Side-chain replacements in a nanobody directed at dynein light chain

The target was dynein light chain from Ascaridoidea, with the sequence: MEQKLRVSLTVSKMTSDMEQDAIACAKIAAVKYQSKSDIAAYVREQFDKRYMPRWHCIVADDFGYSVVPDPMNYICFELGSYGVLLFKSG

The starting binder was a nanobody, numbered sequentially along its chain: QVQLVESGGGVVQAGGSLRLSCAASGSGFSIVYMAWYRQAPGNVRRLVAAIAAISDVTNYEDSVRGRFTISRDNAENTVSLQMNSLKPEDTAIYYCNVDYYDRVTKRYEESWGQGTQVTVSS

Folding the sequences together gives this model.
């Protein structure tokens, strides 16, 4: 049985196109891969290709974070049971 | 709130082709992700192909890679699945699946089609 992957935004500081693309890429990765590391790597790689390096991505059940992203290049959302942080810095 | 209308299923001989289509209707939404799933008799529903609405990112099940092509028409909110070199193993009910952003409620939601039968005979 395939798990339903509900999406809920925690914070978004990016264009609506980028936001929607981050969510779509994460869902595609979550269907293809079971490993959180593989999901994070896939999303990061797609964003490096499309929106220029350097992106960073964390996928975990529960985490705290403190980052200083480039302006308008950061999103944090829930995908099913885990959180996704995606941002550009450097 | 998004309604999906599927079409294009049917019966075809092995080696043949079919094109499935799924149109999303409603207002006040943005499509995020569109996909085709299939369910063969006695089996669970499984992903066939998916496409992101903004980028060119796609994903295909290994058994259909090179034979099936997913594509979208953003102006018509339509996703299509071109199925070439069909095999009897492709026989299944095919379901359209869409994730969308509802601009009124400001939530991400999903919708499923009713399914369309594809039967590939020898």
């Amino acid at each position: 049985m395939e798990q339903k992957l509900r999406v809920s935004l925690t914070v978004s500081k990016m264009t609506s196109d980028m936001e929607q693309d981050a969510i779509a890429c994460a869902k595609i990765a979550a269907v293809k891969y079971q490993s959180k590391s593989d999901i994070a790597a896939y999303v990061r790689e797609q964003f490096d290709k499309r929106y220029m390096p350097r992106w960073h991505c964390i996928v975990a059940d529960d985490f705290g974070y403190s980052v200083v992203p480039d302006p308008m290049n950061y999103i944090c959302f829930e995908l099913g049971s885990y959180g996704v942080l995606l941002f550009k810095s450097g | 709130q998004v309604q999906l209308v599927e079409s294009g299923g049917g019966v075809v001989q092995a080696g043949g082709s079919l094109r499935l289509s799924c149109a999303a209707s409603g207002s006040g939404f943005s499509i995020v992700y569109m996909a085709w799933y299939r369910q063969a008799p006695g089996n669970v529903r499984r992903l066939v192909a998916a496409i992101a609405a903004i980028s060119d990112v796609t994903n295909y099940e290994d058994s259909v890679r090179g034979r099936f092509t997913i594509s979208r028409d953003n102006a018509e909110n339509t996703v299509s699945l071109q199925m070439n070199s069909l095999k009897p193993e492709d026989t299944a009910i095919y379901y359209c699946n869409v994730d969308y952003y509802d601009r009124v409620t400001k939530r991400y939601e999903e919708s499923w089609g009713q399914g369309t039968q594809v039967t590939v005979s020898s």

No binding was measured, and every structure and outcome described here is a prediction.

The first design changed binder alanine 52 to proline, isoleucine 54 to arginine and valine 57 to alanine, and was predicted to bind far worse than the starting nanobody, which remained the working design. In CDR2, Ala52 had grazed target Asp21, Ala24 and Ile28, Ile54 had rested against Asp17 and Asp21, and Val57 against Ile28. The variant could not be placed reliably, so the loss could not be traced to particular contacts.

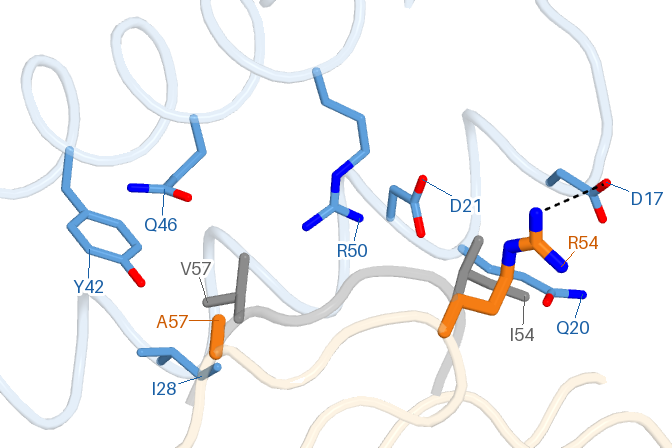
Binder isoleucine 54 to arginine and valine 57 to alanine, with old side chains in gray, new ones in orange and target residues, including Asp17, Asp21 and Ile28, in blue. The close-ups each come from a single predicted structure, whose polar contacts are dashed; the text counts only contacts that most of the models share.

The variant changing binder valine 32 to histidine, tyrosine 33 to methionine and asparagine 59 to glutamate was expected to bind worse and was set aside. In CDR1, Val32 had contacted target Gln20, Ile23 and Ala24, and Tyr33 had lain against Lys27 and Ile28, while Asn59 of CDR2 also met Ile28. All three replacements faced one target helix, but without a dependable structure their effects remained unclear.

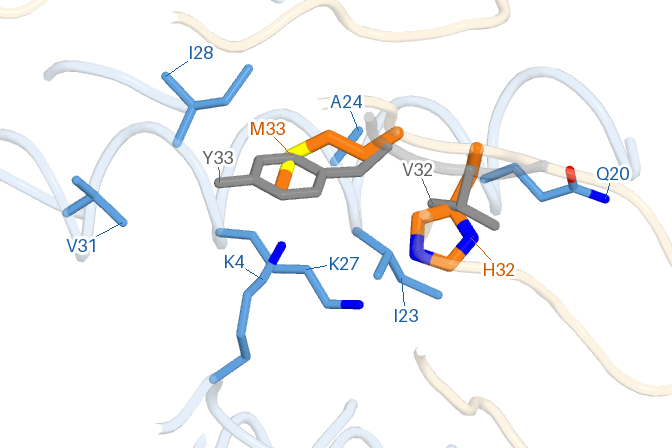
Binder valine 32 to histidine and tyrosine 33 to methionine, beside target Gln20, Ala24, Lys27 and Ile28.

With binder isoleucine 31 changed to leucine and tyrosine 33 to phenylalanine, the predicted interface became far weaker, and neither replacement was kept. Ile31 had only brushed target Gln20, and phenylalanine preserved the ring that had met target Lys27 and Ile28, removing just its hydroxyl. Yet no credible binding arrangement emerged, and the old contacts did not explain so large a loss.

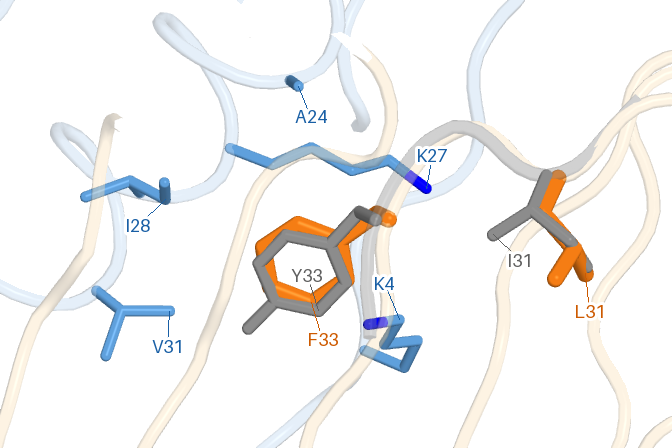
Binder tyrosine 33 to phenylalanine and isoleucine 31 to leucine, with target Ala24, Lys27 and Ile28.

Against the working design, changing binder glycine 28 to asparagine and valine 57 to alanine lost heavily on predicted binding. Gly28, in CDR1, had made no lasting contact, whereas Val57 had touched target Ile28. Removing a glycine may have restricted the loop, and alanine offered less nonpolar surface, but the complex was too uncertain to support either explanation.

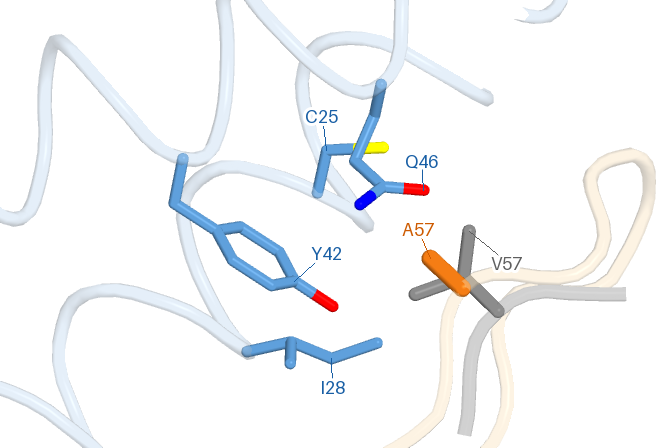
Binder valine 57 to alanine, near target Cys25, Ile28, Tyr42 and Gln46.

The design changing binder isoleucine 54 to histidine and serine 55 to glutamine was computed to bind far worse and was discarded. Ile54 had adjoined target Asp17 and Asp21, while Ser55 had hydrogen-bonded to Asp21 and contacted Arg50. The new side chains could in principle donate hydrogen bonds to this acidic patch, but no trustworthy placement of the nanobody was found.

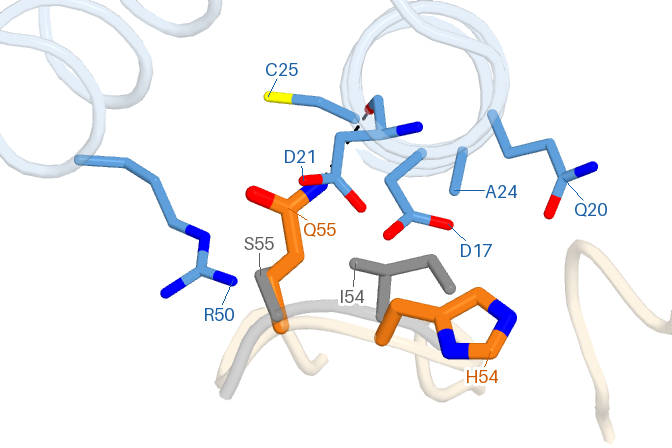
Binder serine 55 to glutamine and isoleucine 54 to histidine, with target Asp17, Asp21 and Arg50.

With binder serine 30 changed to valine, the modelled interface became stronger, and this variant became the working design. Both residues made only glancing contact with target Gln20, so the contacts did not account for the gain. Valine is branched close to the backbone and may have steadied CDR1.

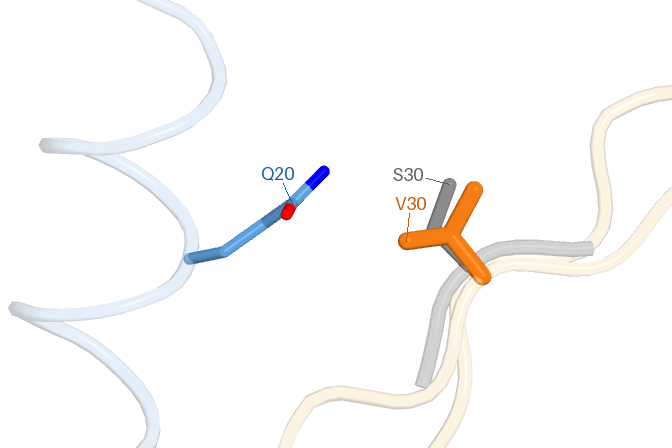
Binder serine 30 to valine, beside target Gln20.

Against this new working design, changing binder serine 55 to tryptophan lost on predicted binding and was not adopted. Tryptophan preserved the hydrogen bond to target Asp21 and the contact with Arg50, and its broad ring also reached Cys25, Gln46 and Phe47. Elsewhere, binder Trp112 met target Lys4, but binder Asn59 left target Ile28 and binder Glu109 lost its salt bridge to target Arg6. Accommodating the ring may have cost more at these other sites than it returned locally.

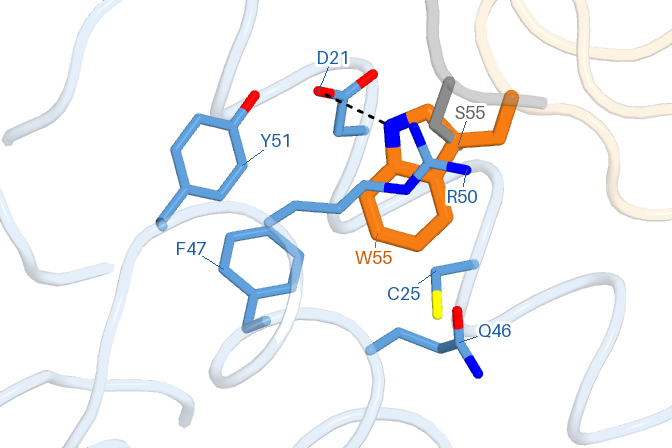
Binder serine 55 to tryptophan, among target Asp21, Cys25, Gln46, Phe47 and Arg50.

The variant changing binder alanine 52 to tryptophan was predicted to bind far worse and was dropped. The alanine methyl had sat at the edge of contact with target Asp21, Ala24 and Ile28. There was probably no room for an indole so near the helix, although no reliable structure was obtained to show a clash.

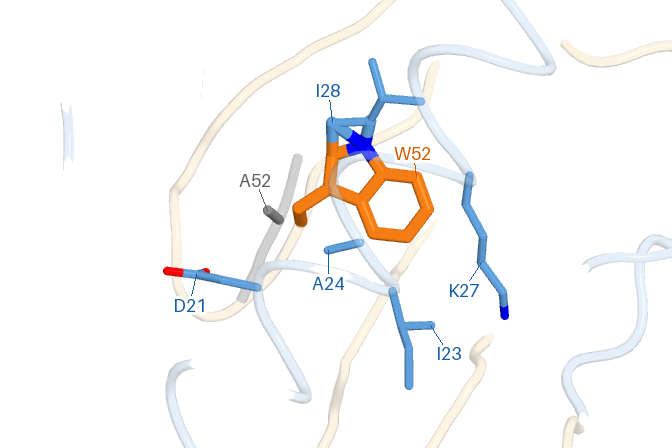
Binder alanine 52 to tryptophan, facing target Asp21, Ala24 and Ile28.

With binder asparagine 59 changed to histidine, the computed interface became stronger, and the replacement was carried forward. In the working design Asn59 had contacted target Ile28 and Lys32, whereas histidine lay against Val31 and Lys32. Binder Ser55 lost its hydrogen bond to target Asp21, and binder Val57 its contact with target Ile28. A flat ring may have suited the valine and the hydrocarbon stem of the lysine well enough to outweigh these losses.

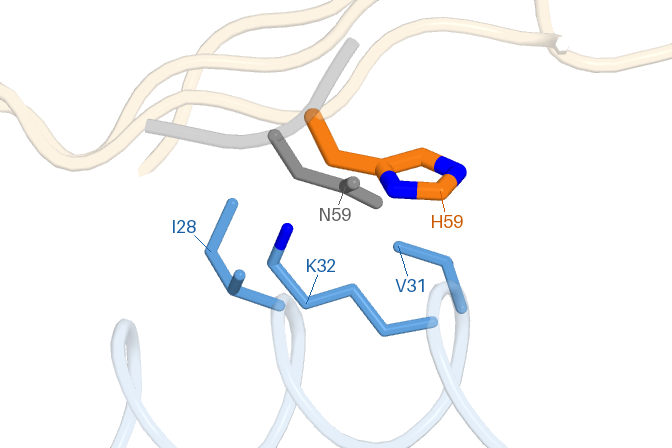
Binder asparagine 59 to histidine, with target Ile28, Val31 and Lys32.

Against the working design, changing binder isoleucine 54 to valine and serine 55 to tryptophan won on predicted binding, and both were retained. The nanobody settled differently, with position 54 moving from target Asp17 and Gln20 to Asp21 and Ala24. Where Ser55 had met only target Arg50, Trp55 also covered Gln46 and Phe47. Binder Val57 regained target Ile28, and hydrogen bonds formed from binder His59 to the backbone of target Val31 and between binder Asn97 and target Lys4. Since tryptophan alone had been unfavorable earlier, its value probably depended on the smaller neighbor, on His59, or on both.

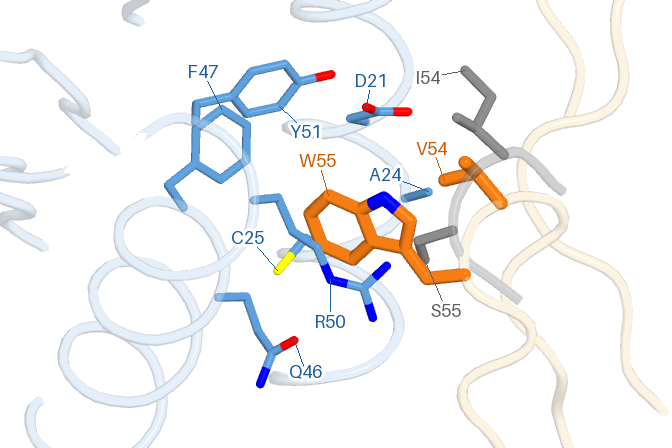
Binder serine 55 to tryptophan and isoleucine 54 to valine, with target Asp21, Ala24, Gln46, Phe47 and Arg50.

The design changing binder valine 32 to asparagine was expected to bind worse and was not kept. It exchanged contact with target Gln20 for a hydrogen bond to target Lys27, while binder Arg46 gained a salt bridge to target Glu2. The added polar contacts did not explain the decline, though they may not have repaid the cost of stripping water from an amide.

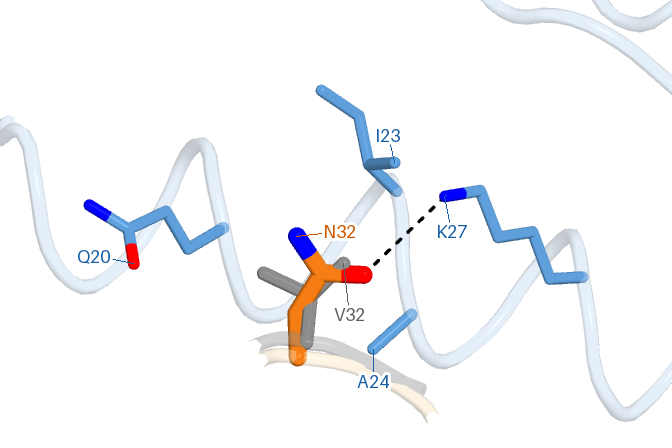
Binder valine 32 to asparagine, near target Gln20, Ile23, Ala24 and Lys27.

With binder tyrosine 108 changed to arginine and glutamate 109 to glycine, both in CDR3, the predicted interface became far weaker, and the working design stood. Tyr108 had lain against target Val7, Leu9, Glu19 and Ile23 and hydrogen-bonded to Glu19. Arginine retained only Ile23 and bonded to target Gln20, which binder Tyr101 now also touched. Glycine removed the salt bridge to target Arg6. A flexible, charged side chain was probably a poor substitute for a ring on this largely nonpolar patch.

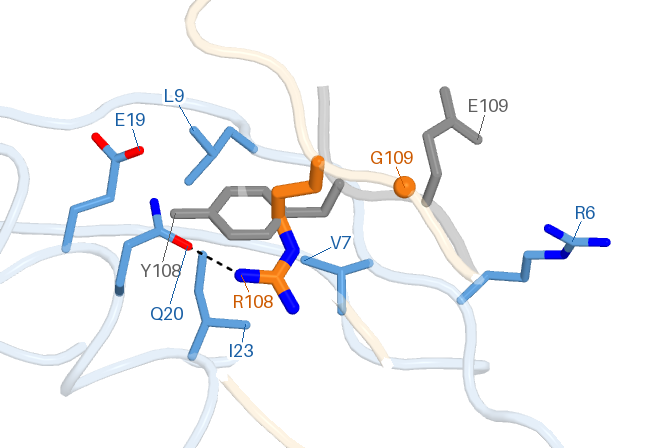
Binder tyrosine 108 to arginine and glutamate 109 to glycine, with target Arg6, Val7, Leu9, Glu19 and Ile23.

Against the same working design, changing binder tyrosine 108 to phenylalanine and glutamate 109 to glycine lost on predicted binding and was also set aside. Phenylalanine held target Val7, Leu9 and Ile23 but gave up Glu19. Again the bridge to target Arg6 disappeared and binder Tyr101 met target Gln20. Because both designs shared Gly109, the milder loss here suggested that a ring suited position 108 better than arginine. The costs of the missing hydroxyl and the missing glutamate could not be separated.

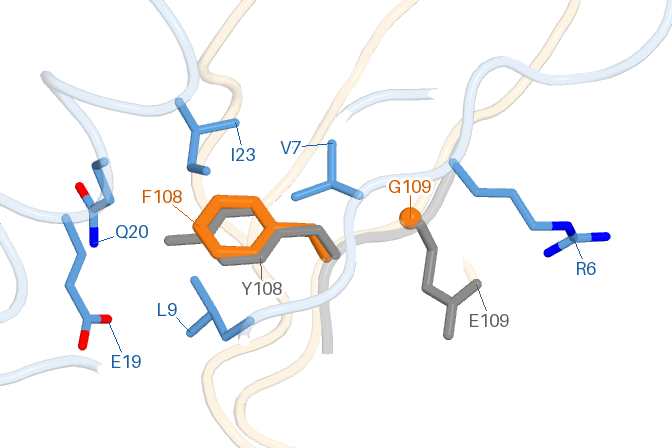
Binder tyrosine 108 to phenylalanine and glutamate 109 to glycine, with target Arg6, Val7, Leu9, Glu19 and Ile23.

The variant changing binder alanine 52 to proline was computed to bind far worse, so alanine stayed. Ala52 had by now come to rest against target Ala24, whereas the proline variant found no convincing position on the target. Proline constrains the backbone and lacks an amide hydrogen, and may have distorted CDR2. Together with the tryptophan result, this suggested a site tolerating little change in size or shape.

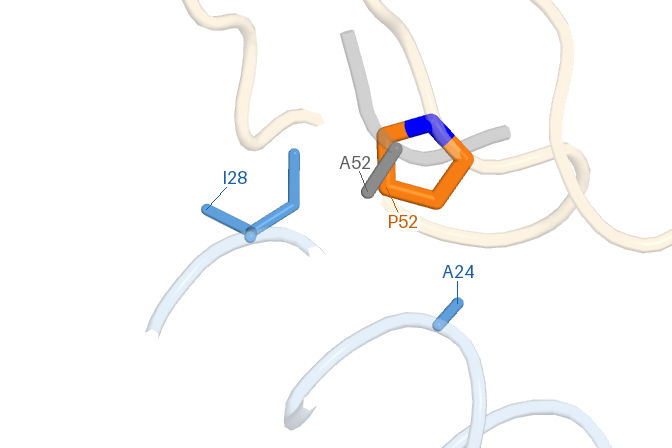
Binder alanine 52 to proline, beside target Ala24 and Ile28.

With binder valine 32 changed to asparagine, tyrosine 33 to leucine and valine 57 to alanine, the modelled interface became stronger, and all three entered the working design. Where Val32 had simply touched target Gln20, Asn32 hydrogen-bonded to it and contacted Ala24. Leu33 gave up target Lys27 but kept Ile28, as did Ala57. Target Gln20 also gained a contact from binder Tyr101 and a hydrogen bond from binder Tyr108, which sat less closely against target Glu19. Target Val31 lost its contact with binder Leu47 and its backbone bond to binder His59. Asn32 had been unfavorable alone, so the smaller side chains at 33 and 57 may have let it sit differently, but no single replacement could be credited.

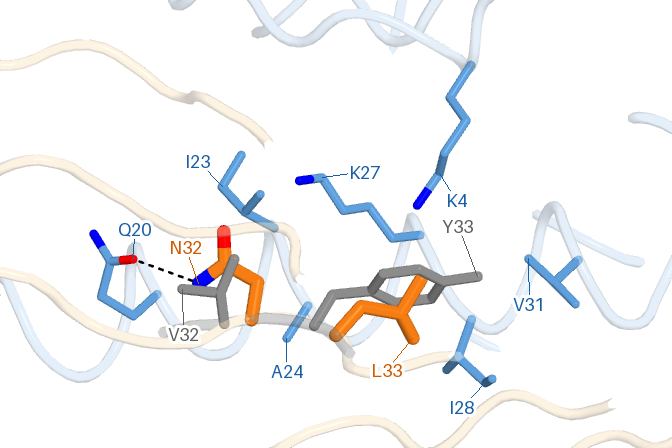
Binder valine 32 to asparagine and tyrosine 33 to leucine, with target Gln20, Ala24, Lys27 and Ile28.

Against that working design, changing binder asparagine 32 to histidine and aspartate 99 to asparagine won on predicted binding, and both were kept. His32 preserved the bond to target Gln20 and the contact with Ala24, while also lying against Ile23 and Lys27 and hydrogen-bonding to the latter. In CDR3, Asn99 traded salt bridges with target Lys4 and Lys27 for a hydrogen bond to Lys27 and contact with Leu5. Binder Asn97 lost its bond to target Lys4, and binder Tyr108 its bonds to target Glu19 and Gln20. The imidazole's combination of flat surface and polar atoms may have compensated, although the two replacements were not tested separately.

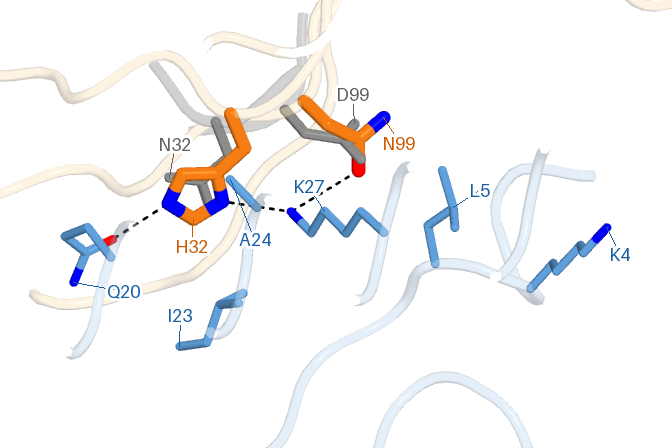
Binder asparagine 32 to histidine and aspartate 99 to asparagine, with target Lys4, Leu5, Gln20 and Lys27.

The design changing binder tyrosine 100 to arginine and arginine 103 to phenylalanine was predicted to bind far worse and was rejected. Before and after, these CDR3 positions only skimmed target Lys27 and Ser16, respectively. In CDR2, however, Val54 lost target Asp21, Ala24 and Cys25, while Trp55 gained contact with Ala24 and a bond to the Asp21 backbone. The local contacts offered no explanation, and the effect may have been transmitted through loop shape.

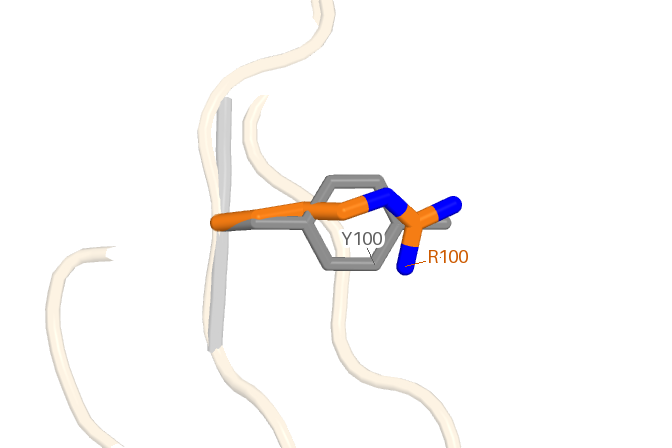
Binder tyrosine 100 to arginine, with no target residue near enough to be drawn.

With binder threonine 58 changed to tyrosine, histidine 59 to glutamine and tyrosine 101 to phenylalanine, the computed interface became far weaker, and the working design was unchanged. Thr58 had made a backbone hydrogen bond with target Lys32, His59 had covered Val31 and Lys32, and Tyr101 had met Gln20. Loss of the favorable histidine was one plausible cause, but the new complex was too poorly defined to tell.

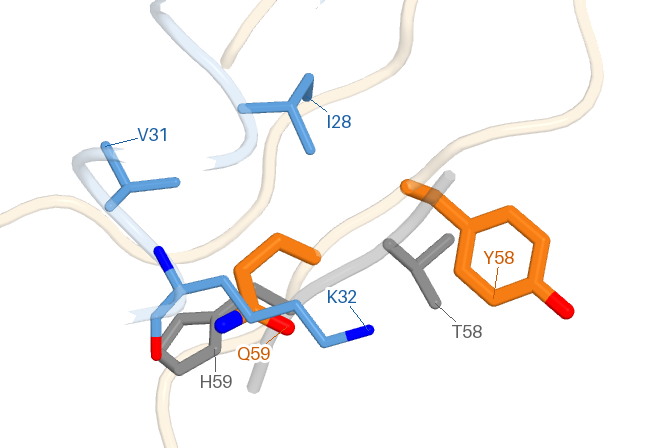
Binder histidine 59 to glutamine and threonine 58 to tyrosine, with target Ile28, Val31 and Lys32.

The best design overall differed from the starting nanobody in carrying Val30, His32, Leu33, Val54, Trp55, Ala57, His59 and Asn99. It was predicted to bind far better than the start, with a confidently modelled interface.

Its sequence was: QVQLVESGGGVVQAGGSLRLSCAASGSGFVIHLMAWYRQAPGNVRRLVAAIAAVWDATHYEDSVRGRFTISRDNAENTVSLQMNSLKPEDTAIYYCNVNYYDRVTKRYEESWGQGTQVTVSS

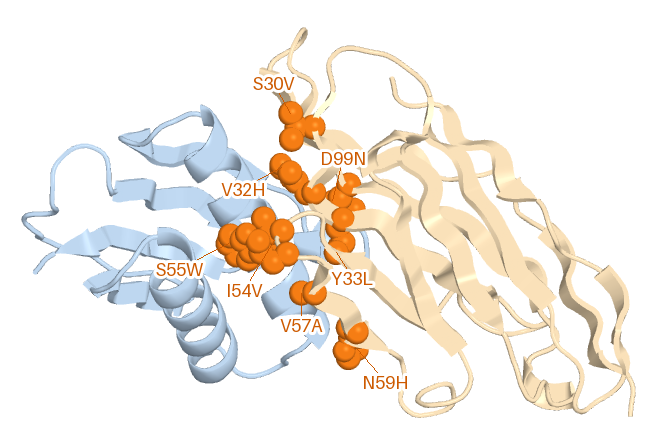
The whole final complex, with the target in pale blue, the binder in pale orange and side chains that differ from the start as orange spheres.

Taken together, the predictions favored a binder that followed the target helix from Gln20 to Lys32. Histidine at binder position 32 linked target Gln20 and Lys27, with neutral Asn99 also engaging the lysine. Small or medium nonpolar side chains at binder positions 33, 52, 54 and 57 covered target Ala24, Cys25 and Ile28. Rings were favored around this center: binder His59 against target Val31 and Lys32, binder Tyr108 against target Val7 and Ile23, and, in the company of Val54 and His59, binder Trp55 reaching target Gln46, Phe47, Arg50 and Tyr51. Valine was preferred to serine at binder position 30.

The predictions disfavored proline or tryptophan at binder position 52, replacing Tyr108 together with Glu109, and the paired changes at 100 and 103, slight though their contacts were. Extra hydrogen bonds and salt bridges were no dependable guide to predicted binding. Replacements at 32 and 55 that lost alone succeeded in combination, so the predictions favored fitting neighboring side chains to the helix together.